The target is a protein annotated as angiotensin-converting enzyme 2 from Musa, possibly a single domain of it.

Target sequence: MGESSSSASYIRTVQHLIEQCLLFRMSKEECMEALAKHADIKSVITSTVWKELEKENGEFFQAYMKEQEEKAMEVEAAQRMQKILTELASKDYDKEE

Starting nanobody, numbered sequentially along the chain: QVQLQESGGGLVQAGESLRLSCAASGGTSSLKAMGWFRQAPGKEREFVASIILDDGSTYAMDFVKGRFTISRDNSKNTLYLQMNSLKPEDTAVYYCAASKFLTDPLFERFVQYWGQGTQVTVSS

Folding the sequences together gives this model.
Amino acid sequence: MGESSSSASYIRTVQHLIEQCLLFRMSKEECMEALAKHADIKSVITSTVWKELEKENGEFFQAYMKEQEEKAMEVEAAQRMQKILTELASKDYDKEE
Amino acid sequence: QVQLQESGGGLVQAGESLRLSCAASGGTSSLKAMGWFRQAPGKEREFVASIILDDGSTYAMDFVKGRFTISRDNSKNTLYLQMNSLKPEDTAVYYCAASKFLTDPLFERFVQYWGQGTQVTVSS
């Protein structure tokens, strides 16, 4: 209890802001950047509170991180397909149909 | 593990009042938010109202604002929903919900514990 009640209130505020970031499907890194930029919260504090939330809510964060990974893989696959299709379209224009 | 038990549902006439209770037991010190959801026949479950356990701040959806009041008795770990001026459209199964997340309002994706539900039927 050496830490004051104002420190506990501050940590609850950071926790609440992180939970808002979760609603927006933000990554840990995006959350750290947003809170640093818009709420003047040092990234190390955000990272520490995020880790505490993960410890208490393991199943939620496991699903959340898997969802984030799946989204990233879909974006990468779409970008690779677009590049292939663009290259194929340019070659098709060079040839008689 | 956290258990939620609703009571107080029943059949009432339009315009009457009903008070729902939800008793929470088992490991409740980890909870940060509680609330009420409802599900009418053939519809998806929808959020009604919630309360932050630490500071008692509340949120209620516009369709019940002014008619329903959420409250809590900290000494009994009991959540209440006072429902006034009931309408047939309020007919639904009402579910107590709880979360370890500090959410306001209580979003369904953050709900970790559900009660069994209590039927509220409002006749015209």
């Amino acid at each position: 209890m050496g830490e004051s009640s104002s420190s506990a209130s501050y940590i609850r505020t950071v926790q609440h802001l992180i939970e808002q970031c979760l609603l927006f499907r933000m990554s840990k890194e995006e959350c750290m950047e947003a809170l640093a930029k818009h709420a003047d919260i040092k990234s190390v504090i955000t990272s520490t509170v995020w880790k505490e939330l993960e410890k208490e809510n393991g199943e939620f964060f496991q699903a959340y991180m898997k969802e984030q990974e799946e989204k990233a893989m879909e974006v990468e696959a779409a970008q690779r397909m677009q590049k292939i299709l663009t290259e194929l379209a340019s070659k098709d224009y060079d040839k008689e149909e | 593990q956290v258990q939620l038990q609703e009571s107080g549902g029943g059949l009432v006439q339009a315009g009457e009042s009903l008070r729902l209770s939800c008793a929470a037991s088992g490991g409740t010190s980890s909870l940060k938010a509680m609330g009420w959801f409802r599900q009418a026949p053939g519809k998806e479950r929808e959020f009604v109202a919630s309360i932050i356990l630490d500071d008692g701040s509340t949120y209620a959806m516009d369709f019940v604002k002014g008619r329903f009041t959420i409250s809590r008795d900290n000494s009994k770990n009991t959540l209440y929903l006072q429902m006034n001026s009931l309408k047939p459209e309020d007919t639904a199964v009402y579910y107590c919900a709880a979360s370890k997340f500090l959410t306001d309002p209580l979003f369904e994706r953050f709900v970790q514990y559900w009660g069994q539900g209590t039927q509220v039927t409002v006749s015209s």

Nothing here is measured: all structures and effects on binding are a model's predictions.

## Step 1: Positions 103 and 104

Computationally, the binder carrying Thr103Gly and Asp104Glu binds more favorably than the starting design. In the binder's CDR3 loop, Thr103 only grazes target Glu19, whereas Gly103 makes a backbone hydrogen bond to it. Asp104 has no steady partner, but the longer Glu104 hydrogen-bonds to target His16 and rests against it. Glycine's flexibility and glutamate's reach may both help. The pair is carried forward into the parent sequence, the best design so far.

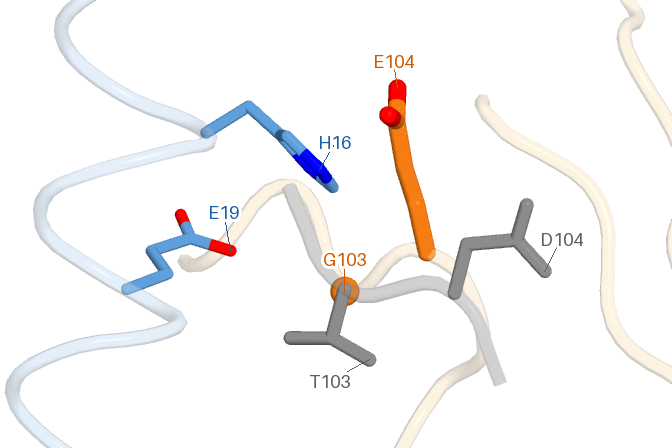
Thr103Gly and Asp104Glu near target His16 and Glu19, with old side chains gray, new ones orange and target residues blue. Throughout, dashed lines are the polar contacts of just the one model drawn; a bond that most other predictions lack is treated as absent in the text.

## Step 2: Across the CDR loops

The variant with Lys32Arg, Asp54Gln, Lys100Tyr and Gln112His is predicted to bind far less strongly than the parent sequence. In the parent, binder Asp54 forms a salt bridge with target Arg12, and binder Gln112 hydrogen-bonds to target Asn57, while both lysines make little contact. A neutral glutamine cannot keep that salt bridge, but the variant cannot be placed reliably on the target, so the cause stays open.

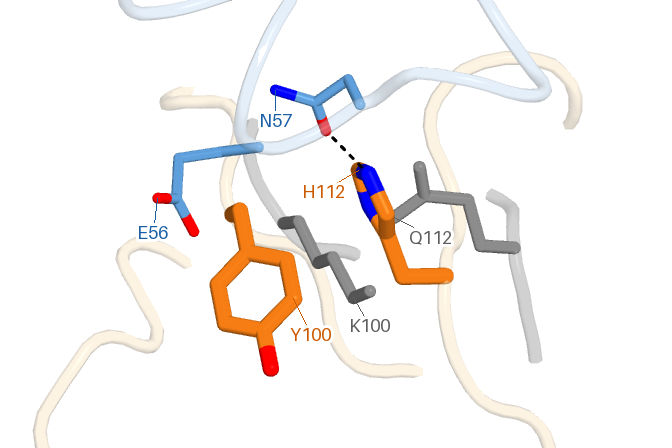
Lys100Tyr and Gln112His beside target Glu56 and Asn57.

## Step 3: Positions 52 and 110

For this binder, Ile52Tyr with Phe110Leu is predicted to help binding. In CDR2, Ile52 brushes target Arg12, and Tyr52 finds no steady partner. Binder Phe110 lies against target Glu19, Leu22, Leu23 and Phe60, while Leu110 retains only Leu23. Binder Asp55 also loses a salt bridge to target Arg12, and binder Glu104 leaves target His16. These losses do not explain the gain. Both mutations are kept.

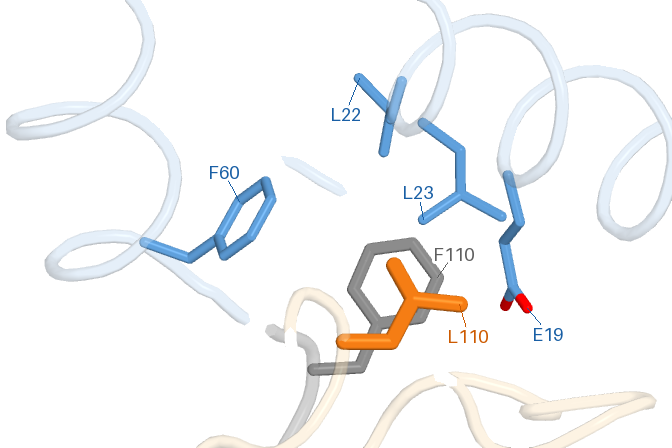
Phe110Leu beside target Glu19, Leu22, Leu23 and Phe60.

## Step 4: Two phenylalanines

Phe101Glu with Phe107Leu seems, in the model, to hurt binding severely. Binder Phe101 nestles among target Glu19, Leu22, Leu53, Asn57, Phe60 and Phe61, and binder Phe107 leans on target Leu23. No dependable complex emerges for the variant. Putting a negative charge in a largely hydrophobic pocket, next to a target glutamate, is probably costly, though the smaller side chain at 107 may contribute.

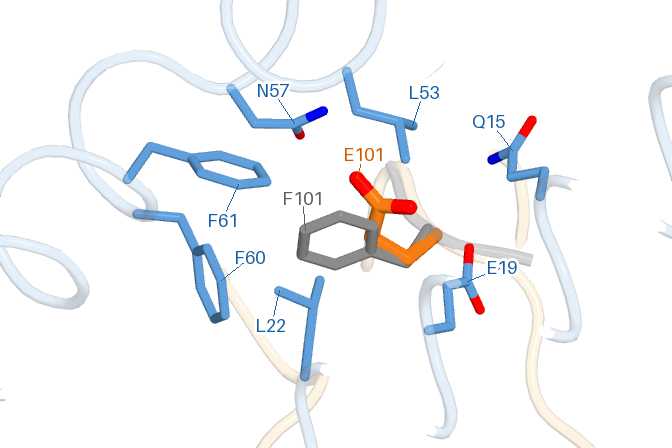
Phe101Glu, overlaid on the parent's pose, among target residues including Glu19, Leu22, Phe60 and Phe61.

## Step 5: Positions 104 and 110

With Glu104Leu and Leu110Phe, the computed affinity is far lower than the parent's. Binder Glu104, now salt-bridged to target Arg12, becomes a leucine with no lasting contact, and binder Gly103 loses its backbone bond to target Glu19. The restored Phe110 again meets target Glu19, Leu22, Leu23 and Phe60, so the broader packing apparently cannot make up for the lost polar interactions.

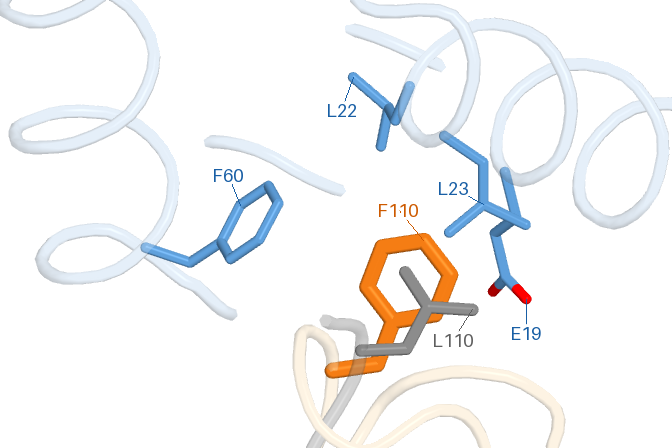
Leu110Phe beside target Glu19, Leu22, Leu23 and Phe60.

## Step 6: Branched side chains

Computationally, the binder carrying Phe101Val and Gly103Ile binds much less favorably than the parent sequence. Its position on the target is uncertain. Valine is probably too short to fill the pocket that binder Phe101 occupies. Isoleucine branches close to the backbone and may restrict the conformation that lets binder Gly103 bond to target Glu19.

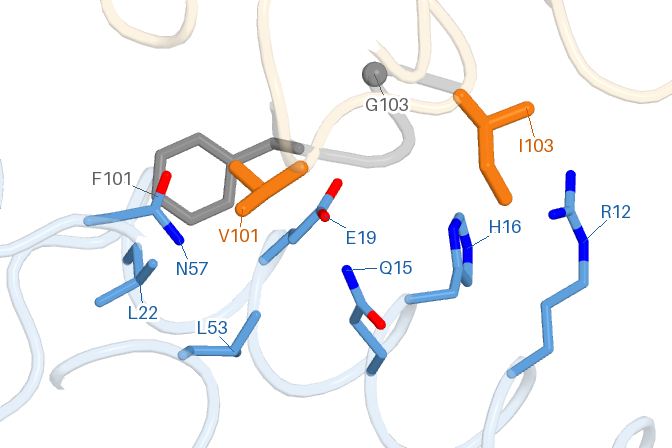
Phe101Val and Gly103Ile, overlaid on the parent's pose, near target His16, Glu19, Leu22 and Leu53.

## Step 7: CDR2 and CDR3

The variant with Asp54Pro, Lys100Arg, Glu104Ala and Leu110Ile is expected to bind far more weakly than the parent. Binder Asp54 and Glu104 both form salt bridges with target Arg12, so removing both charges is a plausible cause. Binder Lys100 bonds to the backbone of target Glu56, and binder Leu110 touches target Leu23. Without a trustworthy structure of the variant, the fate of those contacts is unknown.

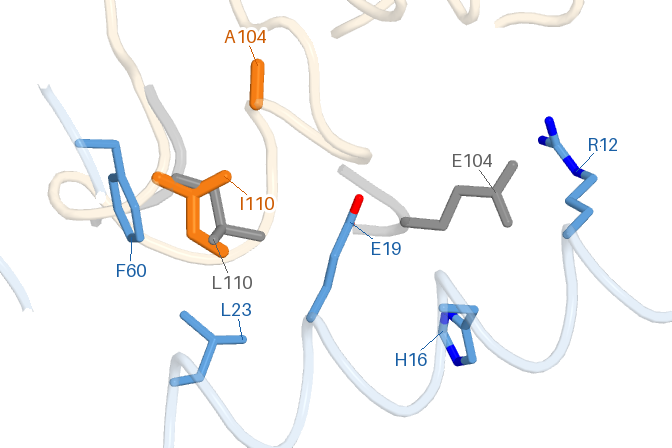
Glu104Ala and Leu110Ile, overlaid on the parent's pose, near target Arg12, His16 and Leu23.

## Step 8: Positions 101 and 102

For this binder, Phe101Met with Leu102Phe greatly hinders predicted binding. Binder Leu102 lies along a target helix, against Arg12, Gln15, His16 and Glu19, and makes a backbone hydrogen bond to Glu19. Phenylalanine may fit that surface poorly, while flexible methionine lacks the flat ring of Phe101. Both ideas are inferences, as the variant's placement is unresolved.

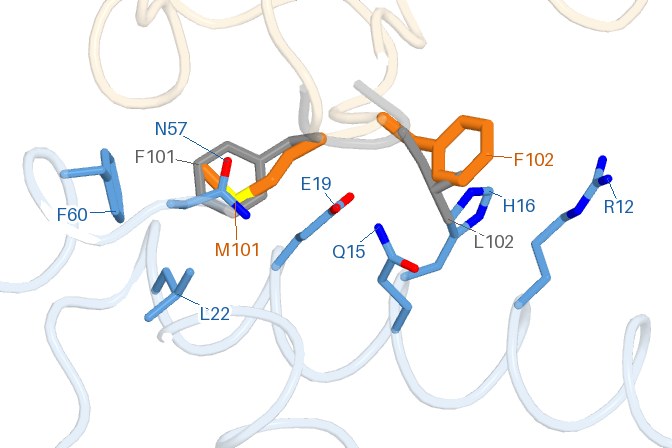
Phe101Met and Leu102Phe near target Arg12, Gln15, His16, Glu19 and Phe60.

## Step 9: Positions 101 and 110

In the prediction, Phe101Thr with Leu110Phe seems to hurt binding badly. No clear binding arrangement is found. Small, polar threonine would likely leave target Leu53, Phe60 and Phe61 poorly covered. Returning a ring to binder position 110, beside target Leu23, does not rescue the variant.

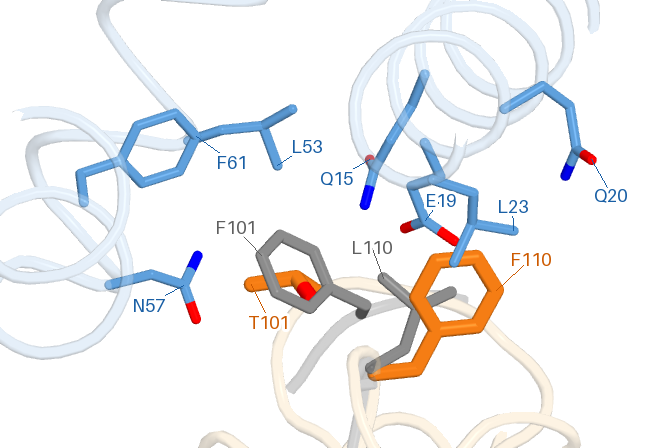
Phe101Thr and Leu110Phe, overlaid on the parent's pose, near target Glu19, Leu23, Leu53 and Phe61.

## Step 10: Along CDR3

With Leu102Val, Gly103Ile, Phe107Tyr and Leu110Ser, the modelled affinity falls far below the parent's. Binder Leu102 and Gly103 both make backbone bonds to target Glu19, while binder Phe107 and Leu110 cover target Leu23. The mutations may distort the first pair and make the second too polar for a leucine surface, but the new contacts cannot be determined.

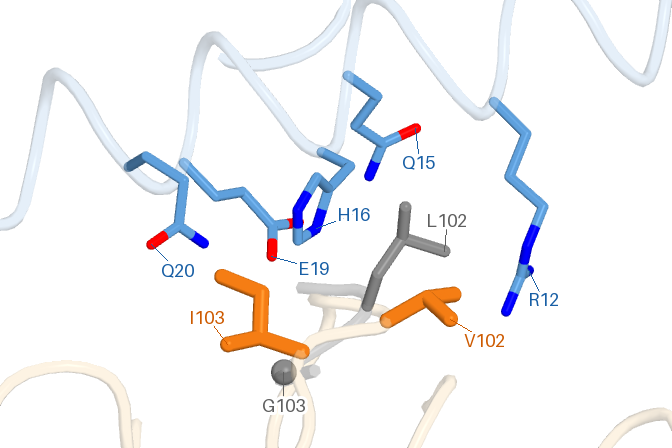
Leu102Val and Gly103Ile, overlaid on the parent's pose, near target Arg12, His16 and Glu19.

## Step 11: Positions 101 and 109

Computationally, the binder carrying Phe101Ile and Arg109Gln compares very unfavorably with the parent sequence. It has no well-defined seat on the target. Isoleucine is hydrophobic but may be the wrong shape for the pocket around binder Phe101. Binder Arg109 lies against target Arg25 and forms a salt bridge with target Glu67, so glutamine would remove an attraction along with a possible repulsion.

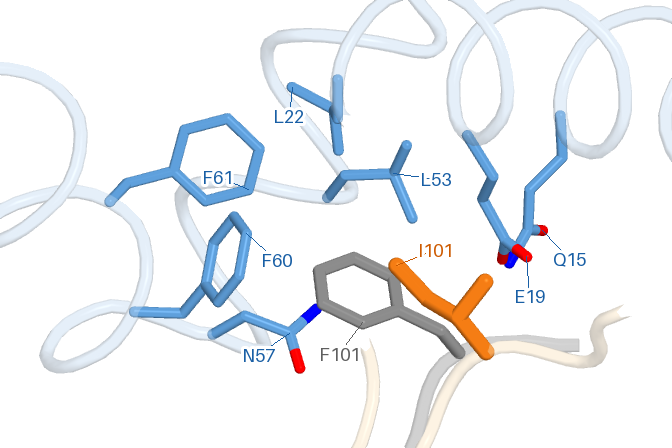
Phe101Ile, overlaid on the parent's pose, near target Leu22, Leu53, Phe60 and Phe61.

## Step 12: Histidine and isoleucine

The Phe101His and Leu110Ile variant is predicted to bind much less strongly than the parent. Histidine keeps a ring at binder position 101, but a smaller, more polar one that may suit target Leu22, Phe60 and Phe61 poorly. Isoleucine shifts the branching of the side chain that meets target Leu23. The modelled complex is too uncertain to separate these effects.

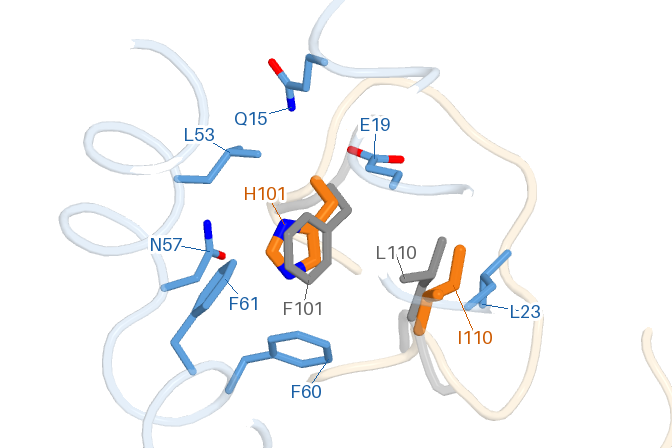
Phe101His and Leu110Ile, overlaid on the parent's pose, near target Leu23, Leu53, Phe60 and Phe61.

## Step 13: Positions 32, 57, 100 and 102

For this binder, Lys32Arg, Ser57Val, Lys100Arg and Leu102Ile together help predicted binding. In CDR1, Arg32 just reaches target Gln15, where lysine has no steady contact, and binder position 57 stays unengaged. Arg100 preserves the bond to the backbone of target Glu56, and Ile102 keeps leucine's contacts along the helix. Binder Gly103 gains a backbone bond to target His16, while binder Asp54 loses its salt bridge to target Arg12. A small loop adjustment may underlie the gain, and all four mutations enter the parent sequence.

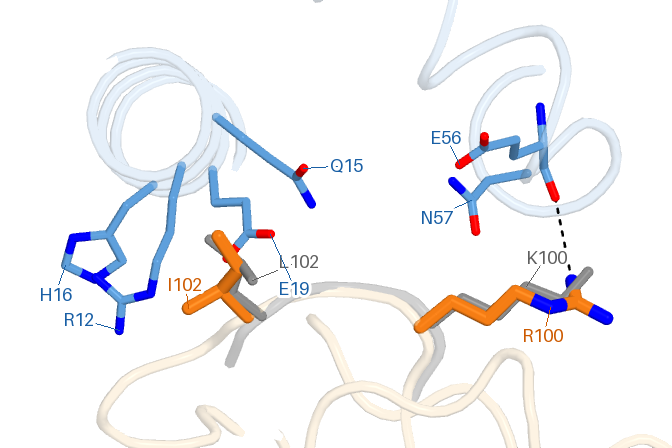
Leu102Ile and Lys100Arg near target Arg12, His16, Glu19 and Glu56.

## Step 14: Positions 57 and 102

Val57Ser with Ile102Leu seems to matter little for modelled binding. Neither residue at binder position 57 engages the target, and Leu102 makes the same contacts as Ile102. The salt bridge from binder Asp54 to target Arg12 returns as the bond from binder Gly103 to target His16 disappears. This suggests that Lys32Arg, Lys100Arg or both account for the preceding gain. The parent keeps Val57 and Ile102.

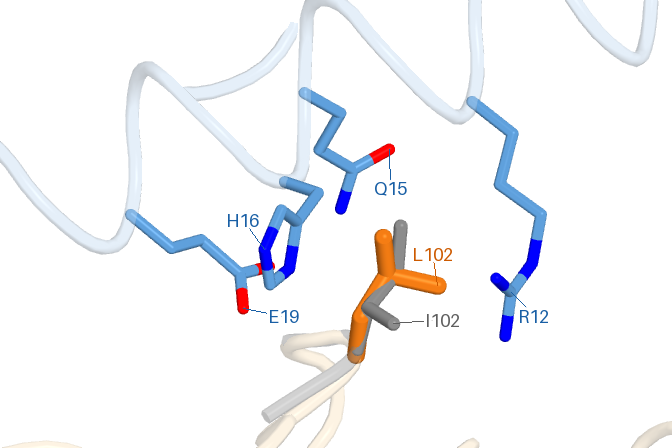
Ile102Leu beside target Arg12, Gln15, His16 and Glu19.

## Step 15: Positions 102 and 109

With Ile102Tyr and Arg109Gly, the predicted affinity is much lower than the parent's. Tyrosine may crowd the target helix around Gln15 and His16, where binder Ile102 sits. Glycine removes the side chain that rests on target Leu23 and Arg25 and pairs with target Glu67. Either could explain why the variant finds no convincing fit.

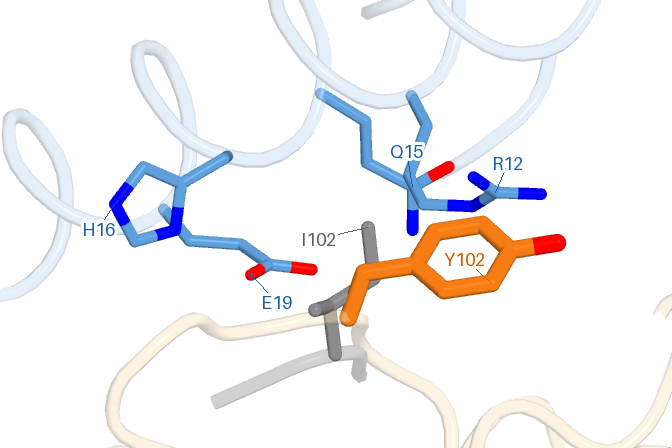
Ile102Tyr beside target Arg12, Gln15, His16 and Glu19.

## Step 16: Positions 100 and 102

Computationally, the binder carrying Arg100His and Ile102Ala binds far less favorably than the parent sequence. Its bound geometry is unclear. Histidine may fall short of the backbone of target Glu56, which both lysine and arginine reach, and alanine would cover much less of the target helix between Arg12 and Glu19.

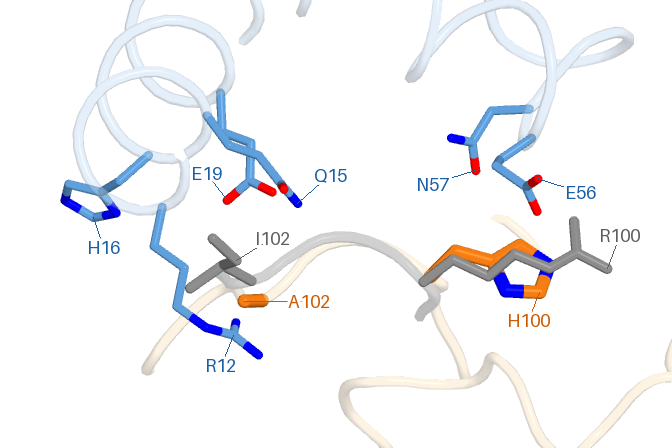
Ile102Ala and Arg100His near target Arg12, His16, Glu19 and Glu56.

## Step 17: Positions 52 and 109

The Tyr52Asp and Arg109Tyr variant is expected to bind far more weakly than the parent. In this parent, binder Tyr52 lies against target Arg12 and hydrogen-bonds to it. Aspartate offers a complementary charge but may lack the reach, and tyrosine at binder position 109 cannot form a salt bridge with target Glu67. There is no reliable structure against which to check either explanation.

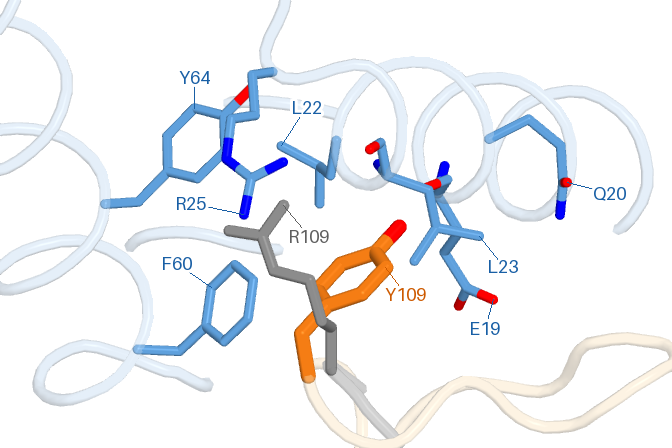
Arg109Tyr, overlaid on the parent's pose, near target Leu23, Arg25, Phe60 and Tyr64.

## Step 18: Moving a positive charge

For this binder, Ile102Lys with Arg109Leu is predicted to hinder binding sharply. Lysine would replace a hydrophobic contact with a positive charge near target Arg12. Leucine might still meet target Leu23 but cannot pair with target Glu67. The variant's orientation is undetermined, and the parent sequence stands.

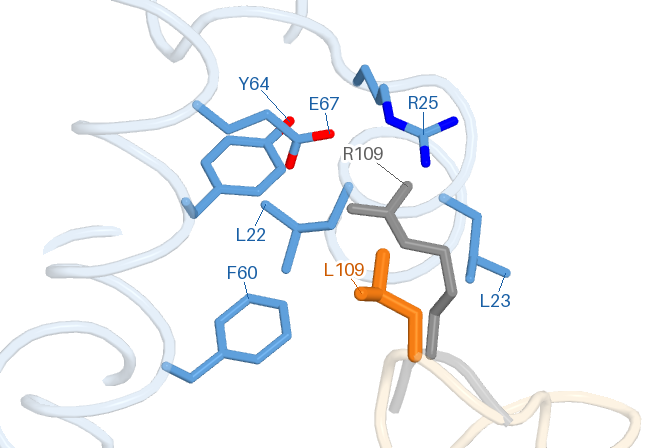
Arg109Leu, overlaid on the parent's pose, near target Leu23, Arg25, Tyr64 and Glu67.

## The resulting design

The best design overall comes from step 13 and carries Lys32Arg, Ile52Tyr, Ser57Val, Lys100Arg, Leu102Ile, Thr103Gly, Asp104Glu and Phe110Leu. It is predicted to bind far better than the starting nanobody, and its interface is modelled with moderate confidence.

Final sequence: QVQLQESGGGLVQAGESLRLSCAASGGTSSLRAMGWFRQAPGKEREFVASIYLDDGVTYAMDFVKGRFTISRDNSKNTLYLQMNSLKPEDTAVYYCAASRFIGEPLFERLVQYWGQGTQVTVSS

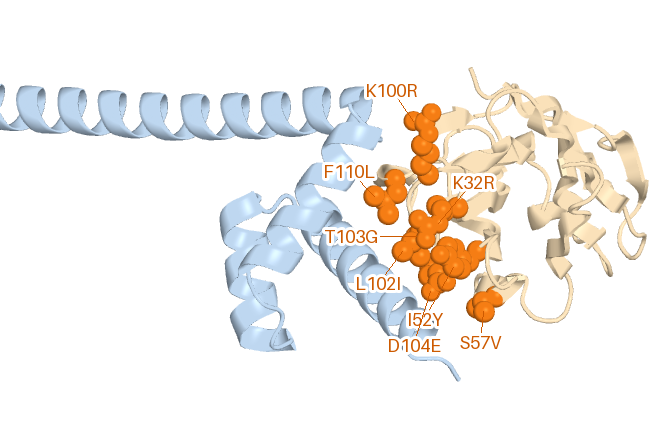
The whole final complex, with the target pale blue, the binder pale orange and side chains that differ from the start as orange spheres.

## What this target wants from a binder

The predictions favor an interface carried by CDR3, although every step changes several residues, so preferences at single positions are inferred. At its center they favor binder Phe101 in the pocket lined by target Leu22, Leu53, Phe60 and Phe61. Every variant replacing that ring, whether with Glu, Val, Met, Thr, Ile or His, fares far worse.

Along the target helix from Arg12 to Glu19, they favor leucine or isoleucine at binder position 102, glycine at 103 for backbone hydrogen bonding, and glutamate at 104 to pair with target Arg12, which binder Tyr52 also contacts. Variants with an aromatic, smaller or charged residue at 102, isoleucine at 103 or a nonpolar residue at 104 are all disfavored.

Around target Leu23, the favored binder residues are the hydrophobic Phe107 and Leu110, even though phenylalanine at 110 touches more of the target. Polar links complete the site: binder Arg100 reaches the backbone of target Glu56, binder Gln112 bonds to target Asn57, and binder Arg109 pairs with target Glu67. The predictions argue against removing Arg109 merely because target Arg25 is close, since every variant lacking it fares far worse.